# Side-chain recognition of a bacterial prismane/CO dehydrogenase family protein

The target was a bacterial protein of the prismane/CO dehydrogenase family.

Target sequence: MHEGCSGSFQDGKQIVEKLRMMGFSNQTMPIPLFITCECGKTFEMVTFEDRCENCGMVYGVTPCHAFDPINVMAAGINYK

Starting 85-residue minibinder: SVEEAMEELAEKAPKWGEMGKRVIKFAKWVVKFAPYFSPEDIEEMNEDFMDWLEDKFGDEVDEDDLKEAKKEVDKIIKLIIEELQ

Here is the predicted structure of the unmutated complex.
């Protein structure tokens, strides 16, 4: 198992909760990722937790996987 | 040293344009957050960043500039890993 930024995750809720616990949610990612949201809108994700401005879907990605958009996972509409 | 390598990168990066801005941001990010990651995680992030650089800028910048940018970043990453040990 990878240390620090890896793990097995079933959905974006788990990722976002880990990011919040680590204090990474609002940290800028090393590169921007361009995400096609489930609503159809493409948006630029720049922090490890971010959201679609069109529908409010919250997304997360772990730092080790933040170099490929396929690793970004949905957590929920206006997820709290 | 990491500090010397970062200074050298900062001197060269402006000539690389937008790619230079990205390599500086990545290197600074790793310097700041390296203590939170294993050496293996840092090497994986570096490899992924190198692939991203080539994909993003491979057709936009001189091949020699891309090669030099990769070399400078890799030097910094290796020095950071040495300091963590």

All structures and effects on binding described here were computed, and none was measured.

## Contacts from the second and third helices

The first mutant changed the binder's lysine 25 to arginine and aspartate 41 to glutamate. Lys25 had made no steady contact, while Asp41 lay against the target's Cys5 and Cys64. In simulations, the mutant was predicted to bind more favorably than the starting design, and it became the incumbent, the design to build on and compare against. Arg25 formed a hydrogen bond to the backbone of target Met29, and Glu41 kept the Cys64 contact. Arginine's long reach and hydrogen-bond donors offered a plausible explanation, although neither change was tested alone.

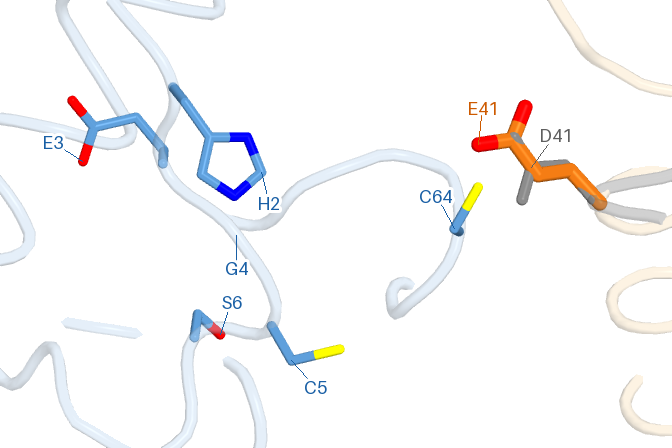
Aspartate 41 to glutamate near target Cys5, Ser6 and Cys64, with the old side chain gray, the new one orange and target residues blue. Each close-up shows one of several predicted models, with close polar atoms joined by dashes; the text goes by what most predictions agree on, which may be fewer bonds.

The next mutant changed arginine 25 to methionine and phenylalanine 33 to histidine. The arginine had held the target's Met29 backbone, and the phenylalanine had rested on its Phe24 and Gln27. The predicted effect on binding was strongly unfavorable, and no reliable complex emerged. Methionine could not replace the hydrogen bond, and histidine brought a more polar ring, so either might have been responsible.

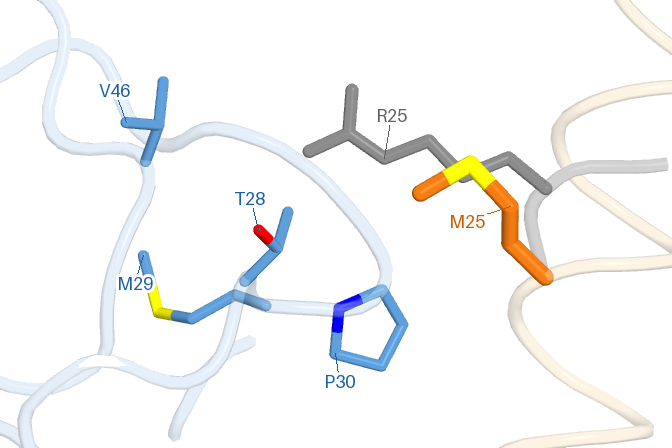
Arginine 25 to methionine beside target Thr28, Met29 and Pro30.

Phenylalanine 33 to glutamate was then paired with glutamate 41 to alanine, altering the binder's contacts with target Phe24 and Gln27 and with Cys64, respectively. All told, this mutant was predicted to bind far more weakly. Glu33 still met Phe24 and hydrogen-bonded to Gln27, while Ala41 only grazed Cys64. The new bond apparently could not offset the combined loss of an aromatic ring and a longer side chain.

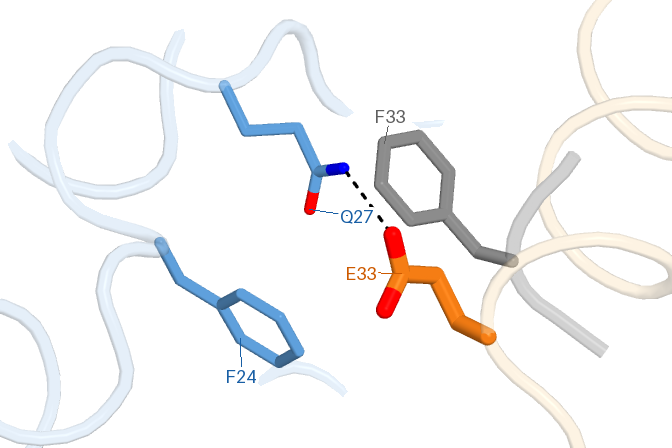
Phenylalanine 33 to glutamate beside target Phe24 and Gln27.

Tryptophan 29 to leucine replaced a residue that lay against target Pro30 and Phe48 and hydrogen-bonded to the Thr28 backbone. There was reason to expect weaker binding. Leu29 touched Gln27, Pro30 and Phe48 but could not make that bond. Nearby contacts shifted too: the binder's Lys32 gained a hydrogen bond to target Gln27, while its Arg25 lost the one to Met29. The indole had probably both anchored the target loop and helped position neighboring side chains.

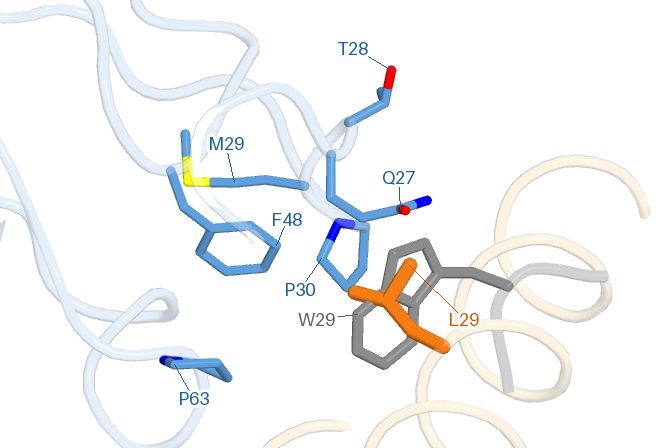
Tryptophan 29 to leucine among target Gln27, Thr28, Pro30 and Phe48.

Phenylalanine 26 to leucine removed a ring that touched target Pro30 and Phe67. Checked in silico, it looked like a step down in predicted binding. Leu26 retained both partners and the binder's Arg25 reached Pro30, but its Phe49 lost touch with target Ile31. The larger ring may have supported the surrounding hydrophobic cluster.

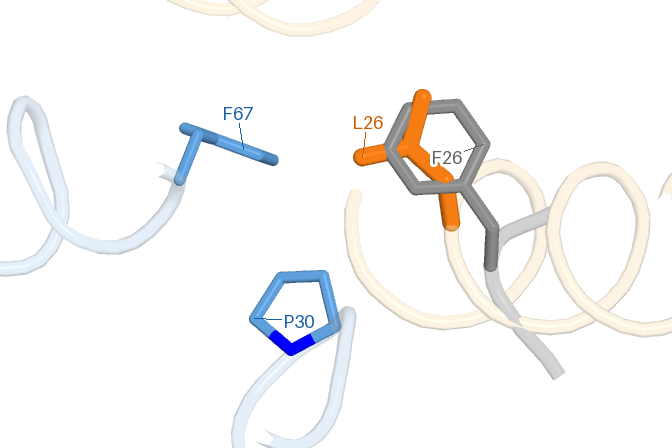
Phenylalanine 26 to leucine with target Pro30 and Phe67.

Another mutant combined tyrosine 36 to phenylalanine with phenylalanine 49 to leucine. Tyr36 had leaned on target Phe24, and Phe49 had bridged Ile31 and Phe67. Once both changes were made, the modelled interaction weakened. Phe36 preserved its contact, whereas Leu49 reached only Phe67. That pointed toward position 49, though the pair did not separate the two effects.

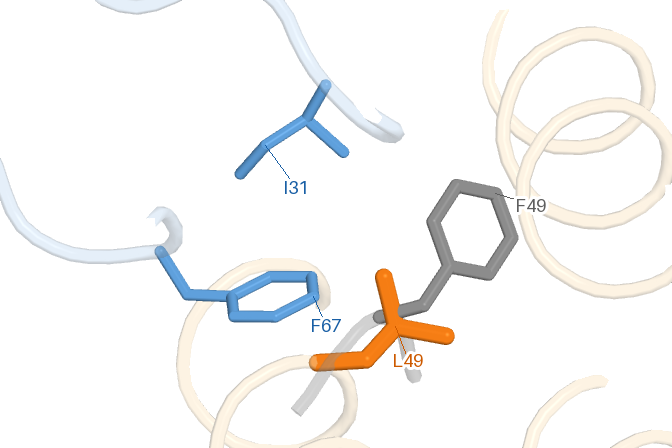
Phenylalanine 49 to leucine with target Ile31 and Phe67.

## The fourth helix

Glutamate 72 to leucine altered a binder residue with no steady target contact. In simulations, the mutant was predicted to bind about as favorably as the incumbent, which was retained. Leu72 also stayed clear of the target, presumably leaving its hydrophobic surface nothing to engage.

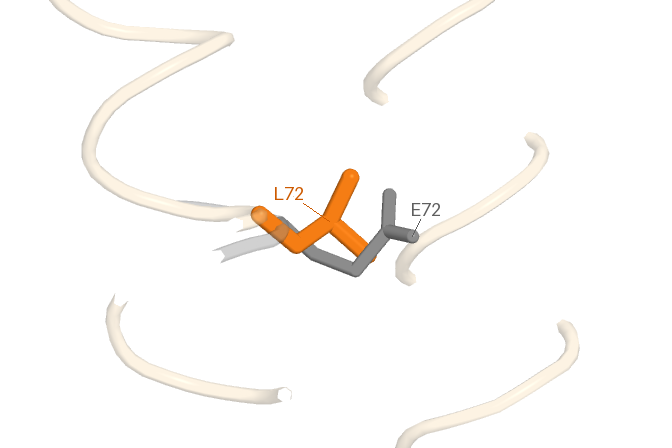
Glutamate 72 to leucine, with no target residue near enough to be drawn.

## The second helix and the loop beyond it

Arginine 25 to leucine was combined with phenylalanine 26 to tyrosine. The original residues had engaged the target's Met29 backbone and its Pro30 and Phe67, respectively. The computed effect on binding was severely unfavorable, with no dependable placement of the binder. Losing the hydrogen-bond donor or introducing a hydroxyl into a nonpolar patch could each have contributed.

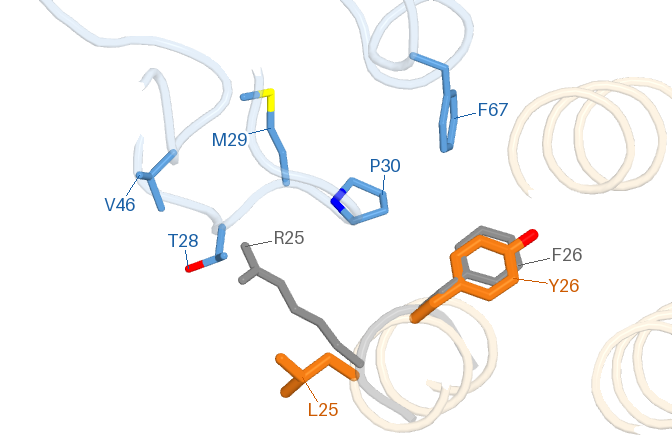
Arginine 25 to leucine and phenylalanine 26 to tyrosine, laid onto the incumbent's pose near target Met29, Pro30 and Phe67.

Phenylalanine 37 to tryptophan enlarged a binder loop residue nestled against target Phe24, Pro63 and Cys64. Overall, the mutant was expected to bind much more weakly. Its position on the target became uncertain, leaving no contacts to interpret, but the indole may have been too bulky for the site.

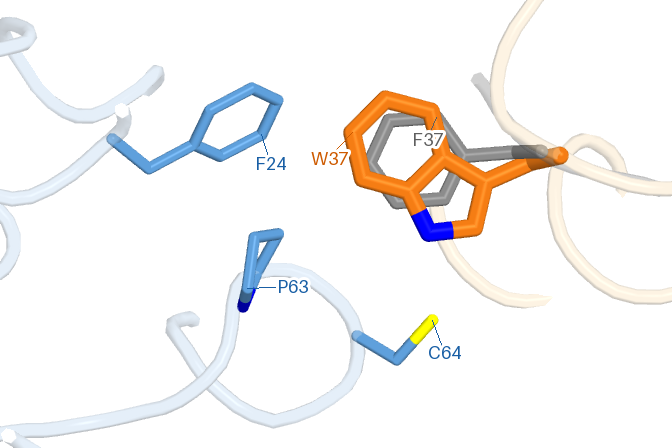
Phenylalanine 37 to tryptophan, superimposed on the incumbent's pose among target Phe24, Pro63 and Cys64.

## Around the target's Pro30 and Ile31

Tryptophan 52 to tyrosine changed a ring in the binder's third helix that rested on target Ile31. There was reason to expect stronger binding, and this mutant became the incumbent. Tyr52 kept the contact, while the binder's Arg25 now also lay along target Pro30 and Ile31. The smaller ring may have let the arginine settle closer to the loop.

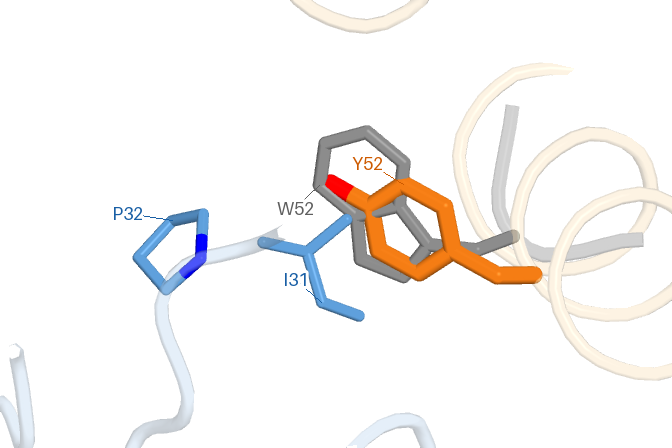
Tryptophan 52 to tyrosine beside target Ile31 and Pro32.

Tryptophan 29 to phenylalanine replaced a residue that now touched target Phe24, Pro30 and Phe48 while bonding to the Thr28 backbone. Checked in silico, it appeared to reduce predicted binding. Phe29 kept only Pro30 and Phe48, and the binder's Arg25 slipped from target Ile31. Together with the leucine result, this suggested that the site favored tryptophan's breadth and ring NH over hydrophobicity or aromaticity alone.

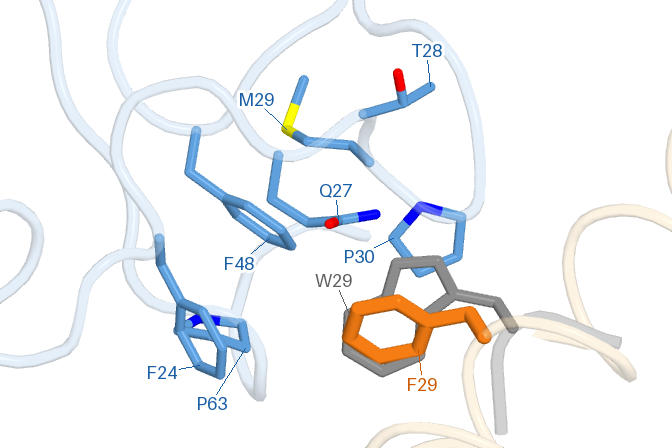
Tryptophan 29 to phenylalanine among target Phe24, Thr28, Pro30 and Phe48.

Arginine 25 to tyrosine replaced a side chain that by now bonded to the target's Met29 and Pro30 backbone and lay against Pro30 and Ile31. Once this change was made, the predicted interaction was badly undermined, and no trustworthy binding geometry remained. Here position 25 was altered alone, which supported the inference that the loop favored arginine's flexible stem and hydrogen-bonding tip.

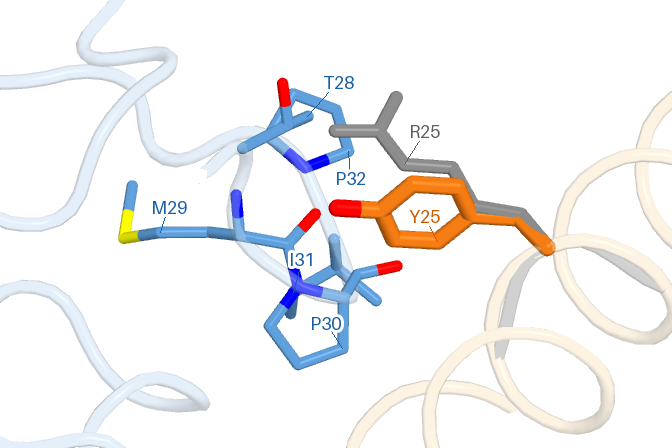
Arginine 25 to tyrosine, overlaid on the incumbent's pose beside target Met29, Pro30 and Ile31.

Phenylalanine 49 to leucine was next tested by itself, again replacing the bridge between target Ile31 and Phe67. In simulations, the mutant was predicted to bind less favorably than the incumbent. Leu49 once more reached only Phe67, probably because it was too short to span both. This change could therefore have explained the earlier paired result without any cost from tyrosine 36 to phenylalanine.

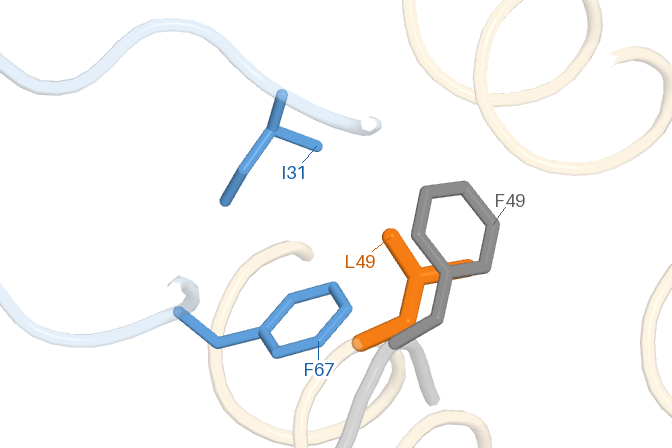
Phenylalanine 49 to leucine, shown with target Ile31 and Phe67.

## Around the target's Cys64 and Phe67

Aspartate 48 to glycine removed a binder side chain that pressed against target Phe67. The predicted effect on binding was favorable, and the mutant became the incumbent. Gly48 scarcely met Phe67, but the binder's Glu44 gained contact with target Cys64 and a hydrogen bond to His65, and its Met45 reached Pro63. Although glycine usually destabilizes helices, removing a carboxylate from beside an aromatic ring may have allowed a closer fit.

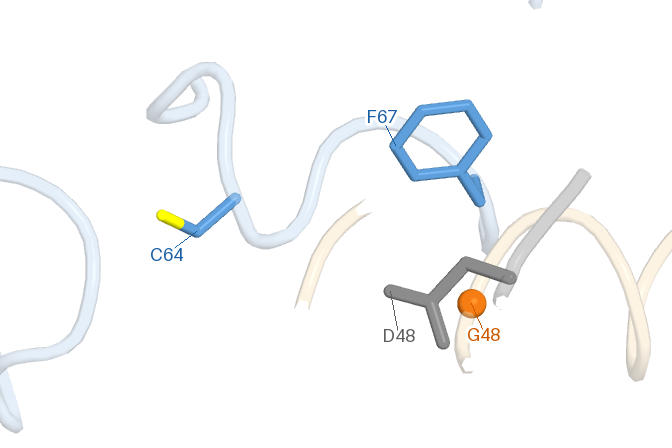
Aspartate 48 to glycine near target Cys64 and Phe67.

Phenylalanine 26 to leucine returned alongside phenylalanine 33 to asparagine. The first ring had touched target Phe67, and the second Phe24 and Gln27. Taken together, the changes were predicted to weaken binding greatly. Leu26 contacted Pro30 and Phe67, but Asn33 only brushed its partners. The binder's Trp29 exchanged its contacts with target Phe24 and the Thr28 backbone for Gln27 and Pro63. The leucine alone had cost less in an earlier design, so losing the ring at position 33 probably added to the damage.

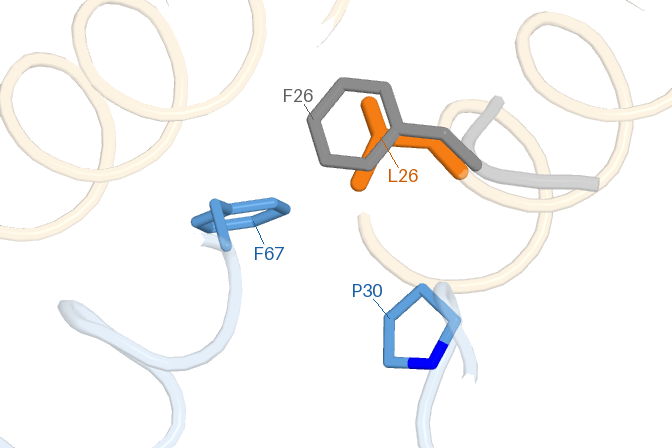
Phenylalanine 26 to leucine beside target Pro30 and Phe67.

Glutamate 44 to leucine replaced a residue that touched target Ser6 and Cys64 and hydrogen-bonded to His65. Binding was expected to be neither appreciably stronger nor weaker, and the incumbent stayed. Leu44 kept the Ser6 and Cys64 contacts without the hydrogen bond. Either that bond contributed little or nonpolar packing compensated for it.

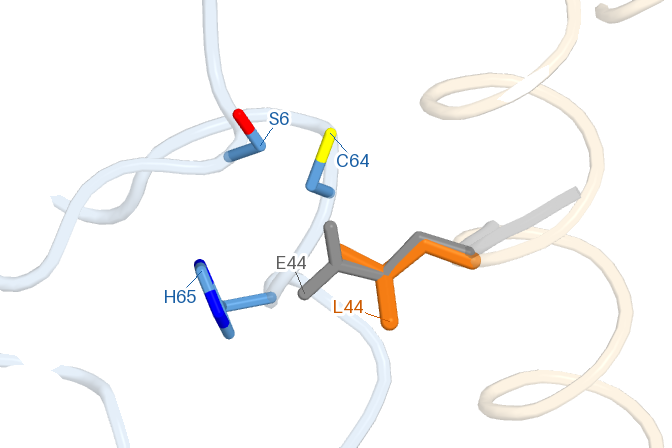
Glutamate 44 to leucine among target Ser6, Cys64 and His65.

## Along the target's loops

Tyrosine 52 to arginine placed a charge where a ring had rested on target Ile31. Checked in silico, it looked like a major loss of predicted binding. Arg52 touched Ile31 and Phe67 and bonded to the Pro32 backbone. However, the binder's Arg25 lost its hydrogen bond to target Pro30, and its Trp29 lost both Pro30 and the Thr28 bond. The new contacts seemed to come at the expense of more valuable ones.

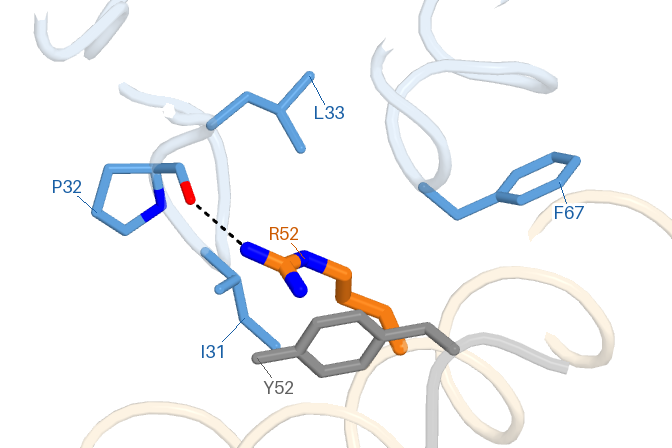
Tyrosine 52 to arginine near target Ile31, Pro32 and Phe67.

Arginine 25 to leucine was also tried with methionine 45 to histidine. The arginine had gripped the target from Met29 to Ile31, and the methionine had lain across Pro63, Cys64 and Phe67. With both changes made, the modelled interaction weakened sharply, and the binder could not be placed with confidence. Every other replacement of Arg25 had ended similarly, so the histidine's role remained unresolved.

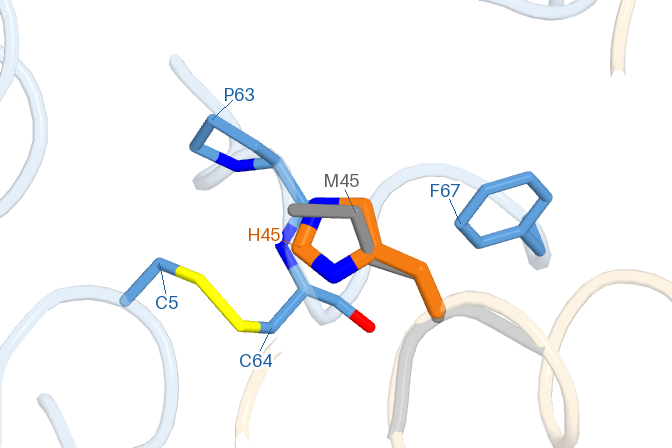
Methionine 45 to histidine, laid onto the incumbent's pose near target Pro63, Cys64 and Phe67.

Phenylalanine 37 to methionine was paired with serine 38 to threonine. Phe37 now sat among target Cys5, Met22, Phe24 and Pro63, while Ser38 made no steady contact. In simulations, the mutant was predicted to bind far less favorably than the incumbent. Neither new residue engaged the target steadily, and the binder's Arg22, Trp29 and Glu44 lost touch with target Pro32, Phe24 and Cys64, respectively. Alongside the tryptophan result, this suggested a site shaped for a phenyl ring, although the threonine could also have disturbed the loop.

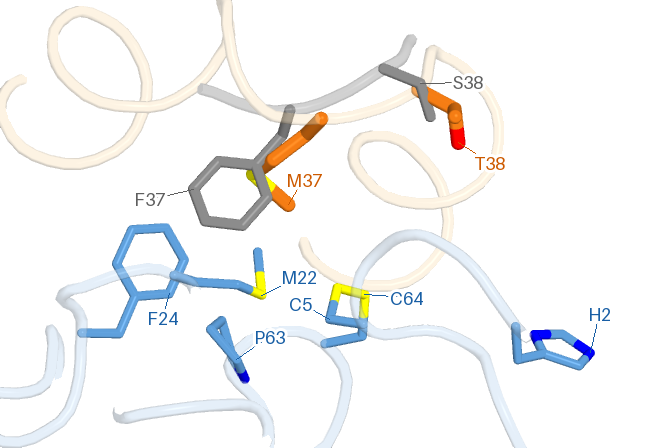
Phenylalanine 37 to methionine and serine 38 to threonine near target Cys5, Met22, Phe24 and Pro63.

## What the target favored

The best design carried four changes: lysine 25 to arginine, aspartate 41 to glutamate, aspartate 48 to glycine and tryptophan 52 to tyrosine. It was predicted to bind far better than the starting design, with a confidently modelled interface.

Final sequence: SVEEAMEELAEKAPKWGEMGKRVIRFAKWVVKFAPYFSPEEIEEMNEGFMDYLEDKFGDEVDEDDLKEAKKEVDKIIKLIIEELQ

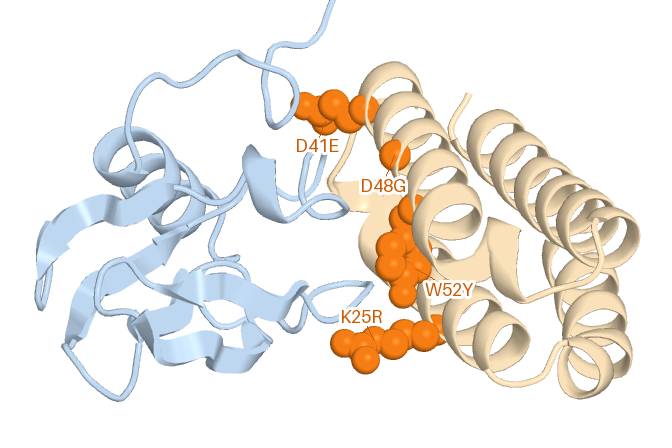
The final complex, with the target pale blue, the binder pale orange and side chains differing from the start as orange spheres.

The predictions favored a binder that gripped the target's backbone from Thr28 to Pro30 with Arg25 and Trp29 and surrounded those hydrogen bonds with well-fitted rings. Phenylalanine was preferred at binder position 26 against target Phe67, at 37 against Phe24 and Pro63, and at 49 between Ile31 and Phe67. It probably also mattered at 33, against Phe24 and Gln27, although that position was never changed alone. At 52, tyrosine suited target Ile31 better than tryptophan or arginine did.

Near target Cys64 and Phe67, glycine was favored over aspartate at binder position 48, and position 44 accepted either glutamate or leucine. The binder's Tyr36, Glu41 and Met45 also lined the interface, but their separate contributions were not established.

The predictions argued against replacing the binder's Arg25 or Trp29, shrinking its interface phenylalanines or enlarging Phe37. They also disfavored charged or polar substitutes for the rings at 33 and 52, even when those substitutes formed new hydrogen bonds.